Mutating a minibinder against glutathionylspermidine synthase

The target was the peptidase C51 domain of glutathionylspermidine synthase from Crithidia fasciculata.

Target sequence: CLPLSSFERKAPCKQPYRKMGVKWQCVEFVRRYLASRKAVWMTSLCTAEEVWREENLFVDVRDGRPVEVVRTPNKSTGPAPAVADIVVWGEGPETPFGHVAIVTEVCASCVRVAEQNQGFEKWPEDVPFSREIAMRTTESGEVELLD

Starting binder sequence: QKPPYPKKPEKGGIYMMRLRGSSDPSKAQLLRSLRRRAEEQGESLKDFLRENDMEDEVIDLLLENQ

The two are predicted to dock like this:
Amino acid sequence: CLPLSSFERKAPCKQPYRKMGVKWQCVEFVRRYLASRKAVWMTSLCTAEEVWREENLFVDVRDGRPVEVVRTPNKSTGPAPAVADIVVWGEGPETPFGHVAIVTEVCASCVRVAEQNQGFEKWPEDVPFSREIAMRTTESGEVELLD
Amino acid sequence: QKPPYPKKPEKGGIYMMRLRGSSDPSKAQLLRSLRRRAEEQGESLKDFLRENDMEDEVIDLLLENQ
């Protein structure tokens, strides 16, 4: 069952996507990554925070079905980060509209993420990482990204 | 009962999401699937992608050299 509502465009945002420049590049990067690597379309958003909040945001473009999402808050005993996970930052001093990135590599004490327009004038064959984020696991099994 | 996650991120909070059931298709496989979906809807591929909120710039990048 593919409801048409899975593909309906949301009401226009207060600020058109195209006019936001570099602040929306992280969302567009994630959208392009998911379409090219996972055959998943991340539908319309107004803010990066909505990546975390919105239900049924992700659609498998091959059959039109909603994609199930497992959400894991930081510093919890949920699944540890893995390659292709989406990292979402809430609004804060360094991320006034929120931020989003893709995990490209997991280290013993870090994750590496790709998060901006590196190489995006062409559809990328590989996705380079833009930075490392320290990671620790507590004795009780809580996994925390330290950024 | 409470959801397993907060619906609104805390200010400055960090959150992880994992998509289940996704695959890592080749670009050719992806495009073949998308063309099939568009045909099932009776639409051109570009119109199908636009209806899925894909902007023309993204569509052009996806379809480059096609």

All structures and mutation effects described here came from computer predictions, and none was measured.

Round 1 tried Q1N/K2N/D24E/K27R, at four binder positions that had no stable contact with the target. Predicted binding was essentially unchanged, so the starting design stayed. E24 formed a salt bridge with target R37, apparently to little effect, while the other three made little or no contact.

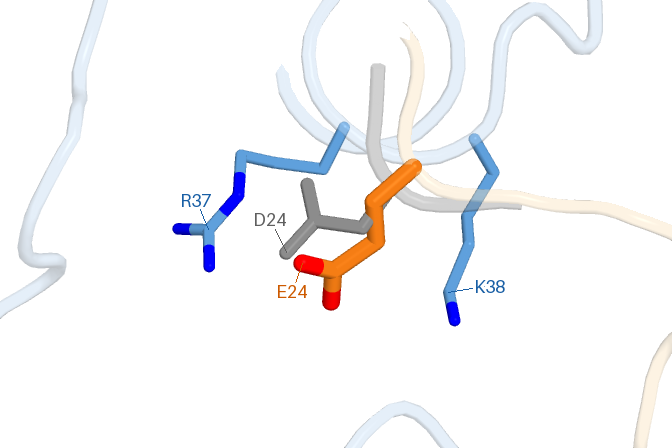
D24E near target R37 and K38, with the old side chain gray, the new one orange and target residues blue. Here and below, any dashes link polar atoms that lie close in one sampled model; the text counts only contacts that most of the models share.

Round 2 tested K2S/R20V/S22P/E51D. Of these, only R20, on the binder's strand, was well engaged: it lay against target E68 and V70 and held E68 by a salt bridge and a backbone hydrogen bond. The set was computed to be neutral and was dropped. V20 lost the salt bridge but kept the backbone bond, P22 met target D60, and the backbone of D51 bonded to target R9. The salt bridge may have been dispensable, or its loss offset.

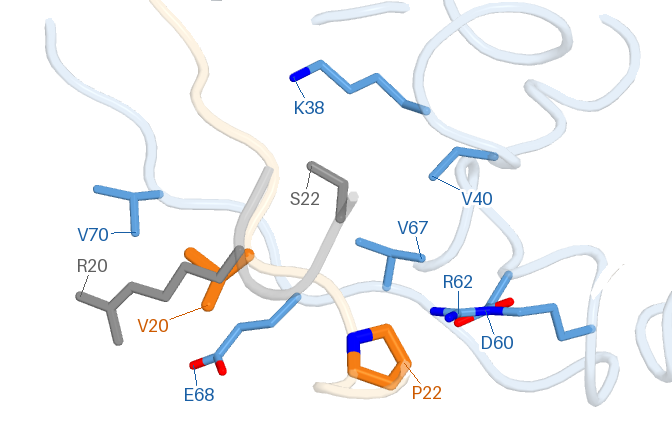
R20V and S22P with target D60, E68 and V70.

In round 3, M16V/M17L changed the middle of the strand. M16 rested on target T72 and L145, and M17 sat among target V51, W52, F58, V69, R71 and V88. Predicted binding held level, and the methionines stayed. The binder shifted and V16 turned to target D85, but L17 reached the same partners as M17 and both backbone bonds survived. Leucine seemed an adequate fit for this largely hydrophobic pocket.

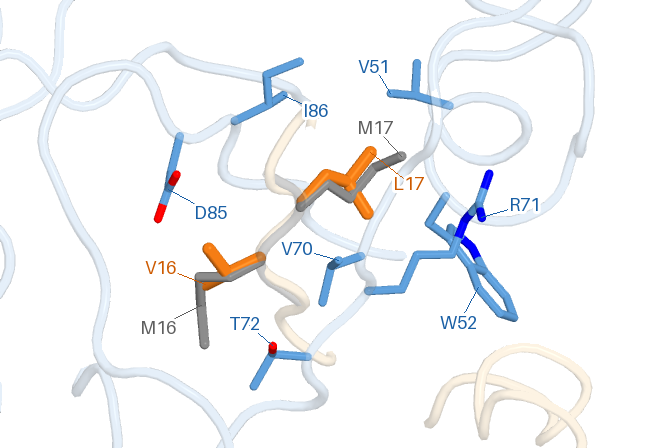
M16V and M17L with target V51, W52, T72 and D85.

Round 4, M16L/E57A, replaced M16 again, along with a third-helix glutamate that paired with target R32. The pair was computed to be slightly unfavorable and was discarded. The binder could not be placed reliably, so contacts offered no explanation.

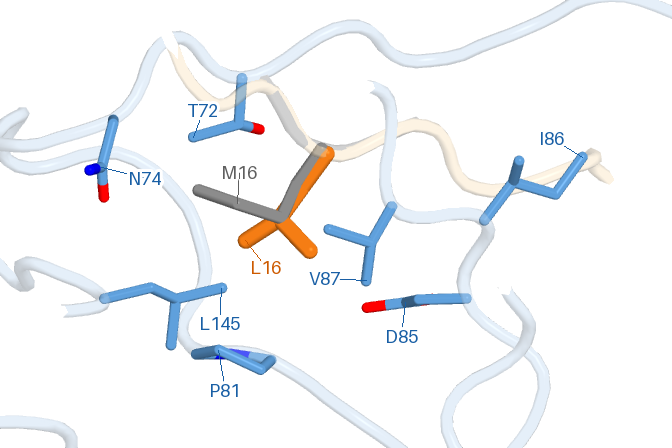
M16L near target T72 and L145.

Round 5 made the single mutation L30A in the first helix, where the leucine touched target A39. It was predicted to improve binding and became the best design so far. A30 contacted both S36 and A39 of the target, while binder K27, F48 and L49 picked up target S36, F7 and W41, respectively. The smaller side chain probably let the helices settle closer.

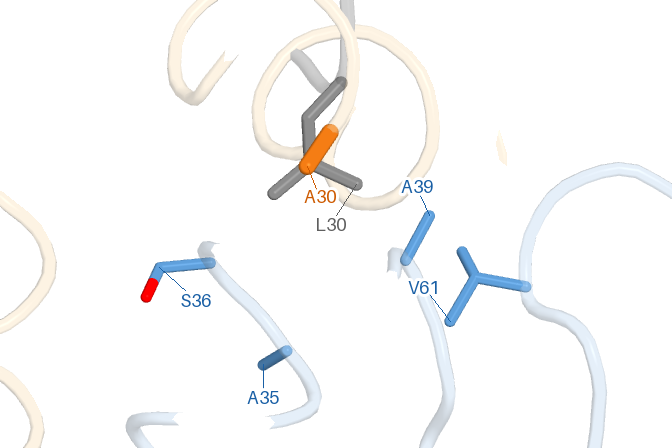
L30A beside target S36 and A39.

Round 6 added F48Y/L61Q. F48, in the second helix, lay against target F7, and L61, in the third, against target R32. This variant was predicted to bind more weakly and was set aside. Y48 had no lasting contact, whereas Q61 stayed on R32 and hydrogen bonded to it. Losing the aromatic contact was a plausible cause, though this round could not separate the two mutations.

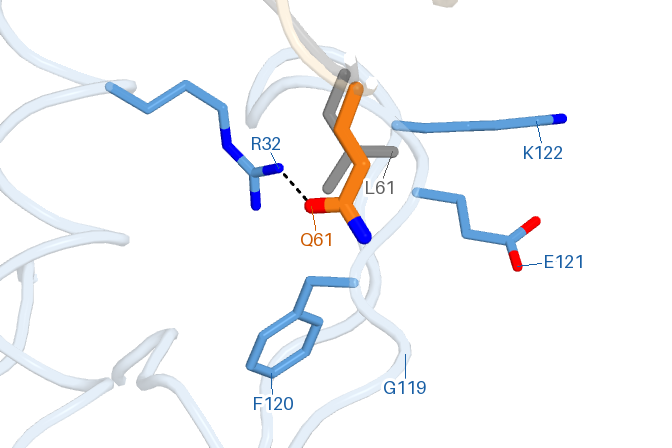
L61Q with target R32 and G119 through K122.

L61R/E64P followed in round 7, replacing the same leucine and a glutamate that grazed target K122. The mutations were predicted to impair binding and were not kept. R61 sat close to target R32 and K122, and P64 made no stable contact. Repulsion among the positive charges may have been responsible, although proline could also have disturbed the backbone.

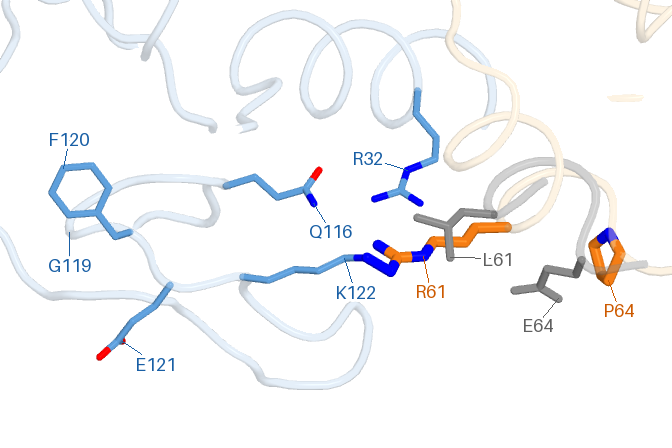
L61R and E64P near target R32 and K122.

Round 8 tried D24E/K27R/Q41A in the first helix. In the best design so far, D24 formed a salt bridge with target K38, K27 touched target S36, and Q41 touched target L4. The combination was computed to be unfavorable and was rejected. E24 only brushed K38, A41 lost L4, and R27 paired with target E125 but also approached the positive target R37. Any of these could have contributed.

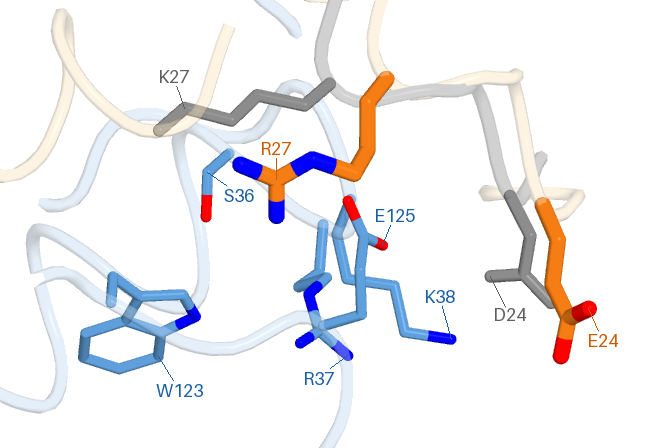
D24E and K27R with target R37, K38 and E125.

Round 9 took L61Q alone, again replacing the leucine on target R32. It made no appreciable difference to predicted binding, and L61 stayed. Q61 hydrogen bonded to the backbone of target F120 and K122 and leaned on E121. Because glutamine was tolerated here, F48Y became the likelier culprit in round 6.

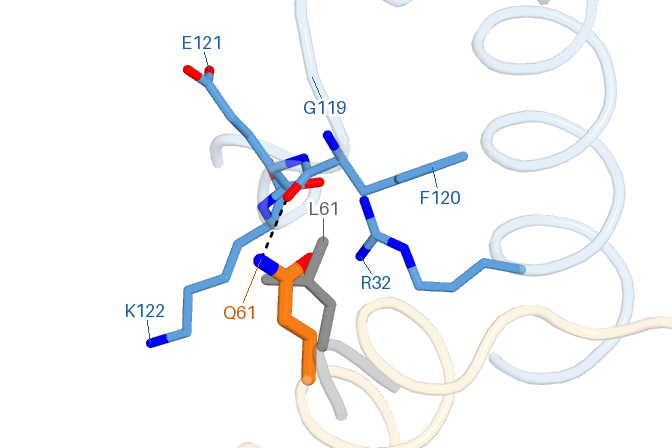
L61Q with target R32, F120, E121 and K122.

Round 10, M17V/D24Y, altered the strand's pocket-filling methionine and the aspartate paired with target K38. Weaker binding was predicted, and neither mutation was retained. V17 still touched target V51, W52 and V69 but no longer F58 or R71. Y24 traded the salt bridge for a backbone hydrogen bond to target R62, and the binder shifted. Unlike leucine, valine may have been too short for the pocket, though D24Y could have shared the blame.

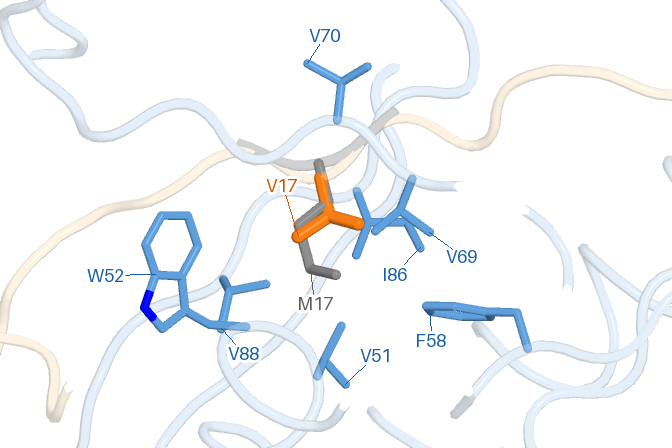
M17V among target V51, W52, F58 and V69.

Round 11 combined Q1N/K8D/K27R/L61Q. Q1 had no partner, K8 in the N-terminal loop grazed target E49, and K27 and L61 rested on target S36 and R32. The variant was predicted to bind more tightly, and all four mutations were carried forward. D8 formed a salt bridge with target R53, while N1 stayed free and R27 and Q61 kept the old partners. That made K8D the likeliest contributor, although it was not tested alone.

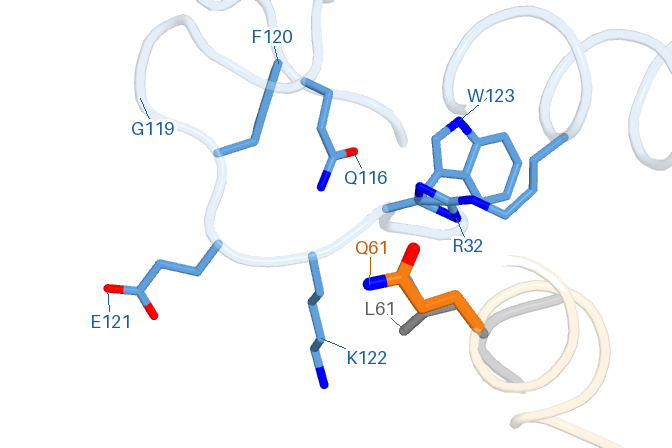
L61Q near target R32, K122 and W123.

Round 12 introduced D24E/S26L at the start of the first helix, where D24 paired with target K38 and S26 made glancing contact with target S36. The pair was predicted to improve binding greatly and gave a new best design so far. The binder repositioned, with E24 bridging to target R65 and L26 lying on target P66 and E68. Binder G21 added a backbone bond to E68, extending the strand pairing, and binder S22 reached target D60 and D63. D24E had brought no predicted gain in rounds 1 and 8, so leucine's added nonpolar surface may have favored the new arrangement, but the two could have acted together.

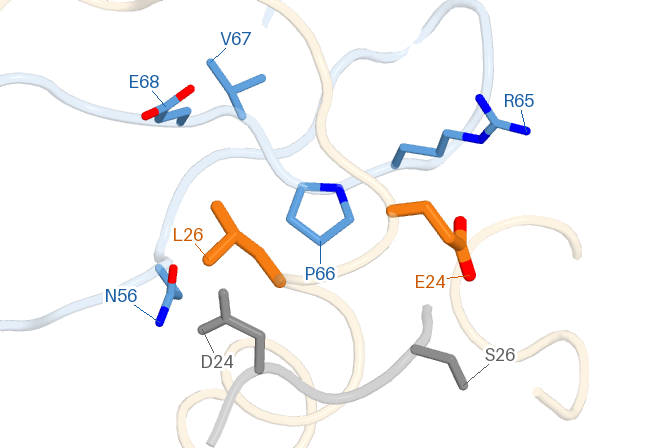
D24E and S26L with target R65, P66 and E68, the old binder overlaid on the new pose.

Round 13 changed the N-terminal loop with Y5F/K7W/P9L. Y5 contacted target W52, R71 and P73, K7 skimmed target W52 and R53, and P9 lay on target E49 and W52. The computed effect was negligible, and the set was left out. W7 spread across target R53, E55 and R71, and L9 added target G90, but F5 lost P73 and binder D8 lost its salt bridge. Gains and losses may have cancelled.

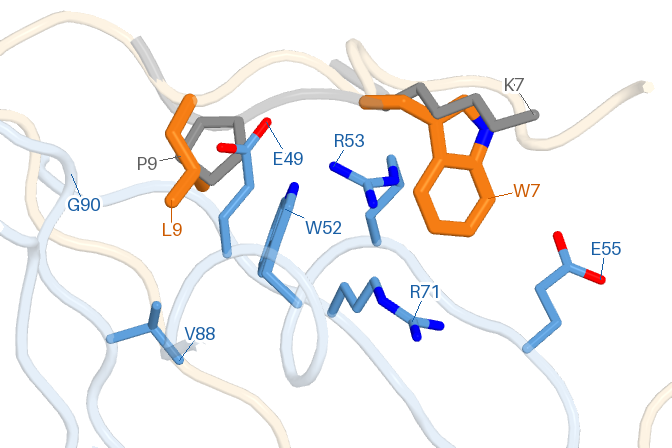
K7W and P9L with target E49, W52, R53 and R71.

In round 14 the mutations were K2N/Q29A/K46R. Only Q29, in the first helix, had a partner, target N56. The set was computed to be favorable and was adopted. A29 scarcely reached N56, N2 and R46 made no lasting contact, and the backbone of binder K7 gained a hydrogen bond to target W52. These small differences did not clearly explain the result.

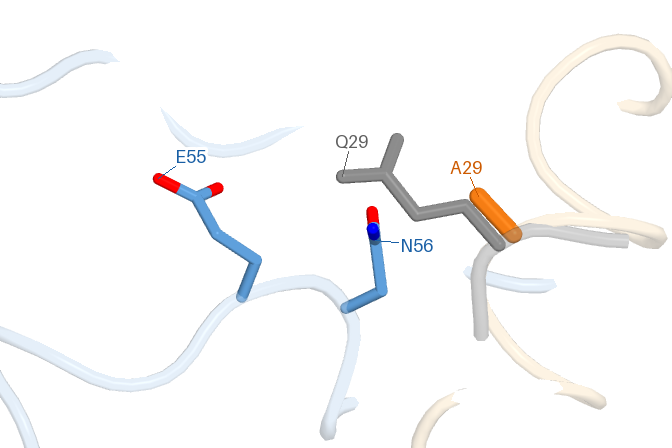
Q29A beside target E55 and N56.

Round 15 tested R27Y/S33Q/R37W/E51F. Binder R27 lay on target P66 near the like-charged R65, S33 hydrogen bonded to the backbone of target E55, and binder R37 formed salt bridges with target E50 and E54. E51 had no partner. This variant was predicted to bind far more weakly and was discarded. No reliable placement emerged, so the cause was uncertain, but removing a positive charge from an acidic patch while adding three bulky aromatics could well have unseated the helices.

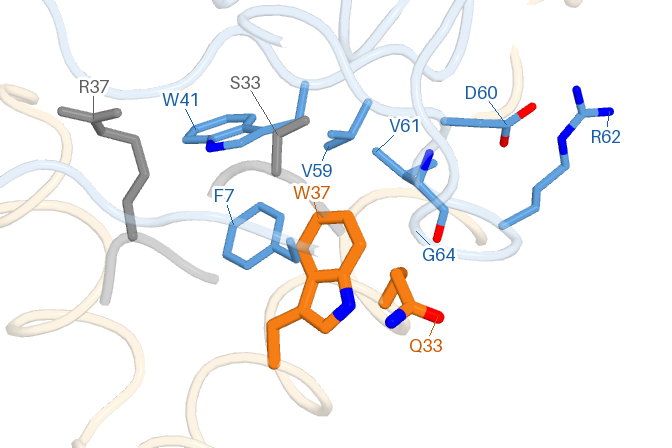
S33Q and R37W with target F7, W41 and V59 through R62, the old binder overlaid on the new pose.

Round 16 made D8H, replacing the aspartate paired with target R53. It was predicted to impair binding slightly, so D8 stayed. H8 hydrogen bonded to target E49 instead, and binder K7 lost its backbone bond to target W52. As in round 11, a negative charge facing R53 appeared helpful, if modestly.

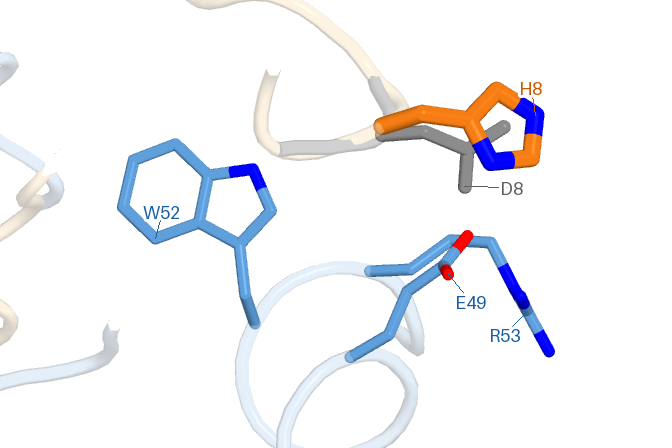
D8H with target E49, W52 and R53.

The best design overall came from round 14. It carried Q1N/K2N/K8D/D24E/S26L/K27R/Q29A/L30A/K46R/L61Q and was predicted to bind far more tightly than the start, with a confidently modelled interface.

Final binder sequence: NNPPYPKDPEKGGIYMMRLRGSSEPLRAAALRSLRRRAEEQGESLRDFLRENDMEDEVIDQLLENQ

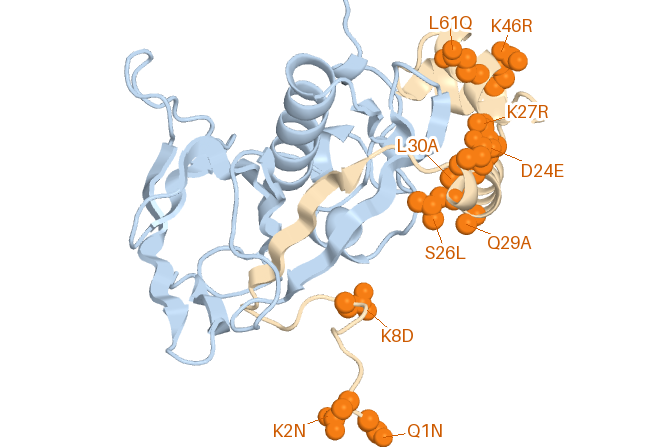
The final complex, with the target pale blue, the binder pale orange and side chains that differ from the start as orange spheres.

The predictions favored a binder built around a strand, I14 to G21, whose backbone paired with target E68 to N74 on one side and I86 to V88 on the other. Its hydrophobic side chains filled out the interface: I14 and M16 on target L145, Y15 on target W52, and M17 and L19 around target F58. Methionine or leucine suited position 17. In the preceding loop, Y5 and P9 also covered target W52, and aspartate was preferred at position 8, facing target R53.

In the first helix, the favored design paired an acidic residue at 24, for target R65, with a leucine at 26, for target P66 and E68. It had a small side chain at 30 and arginines at 36 and 37 facing the target's acidic E50 and E54 patch. Hydrophobic binder residues L34, L49 and M54 gathered around target W41.

The predictions disfavored variants with valine at 17 or with aromatics replacing the charged residues at 27, 37 and 51. Before the binder repositioned, they also went against tyrosine at 48 and arginine at 61, the latter beside positive target residues. Each of these warnings came from mutations made in combination, so none was proof against a single substitution.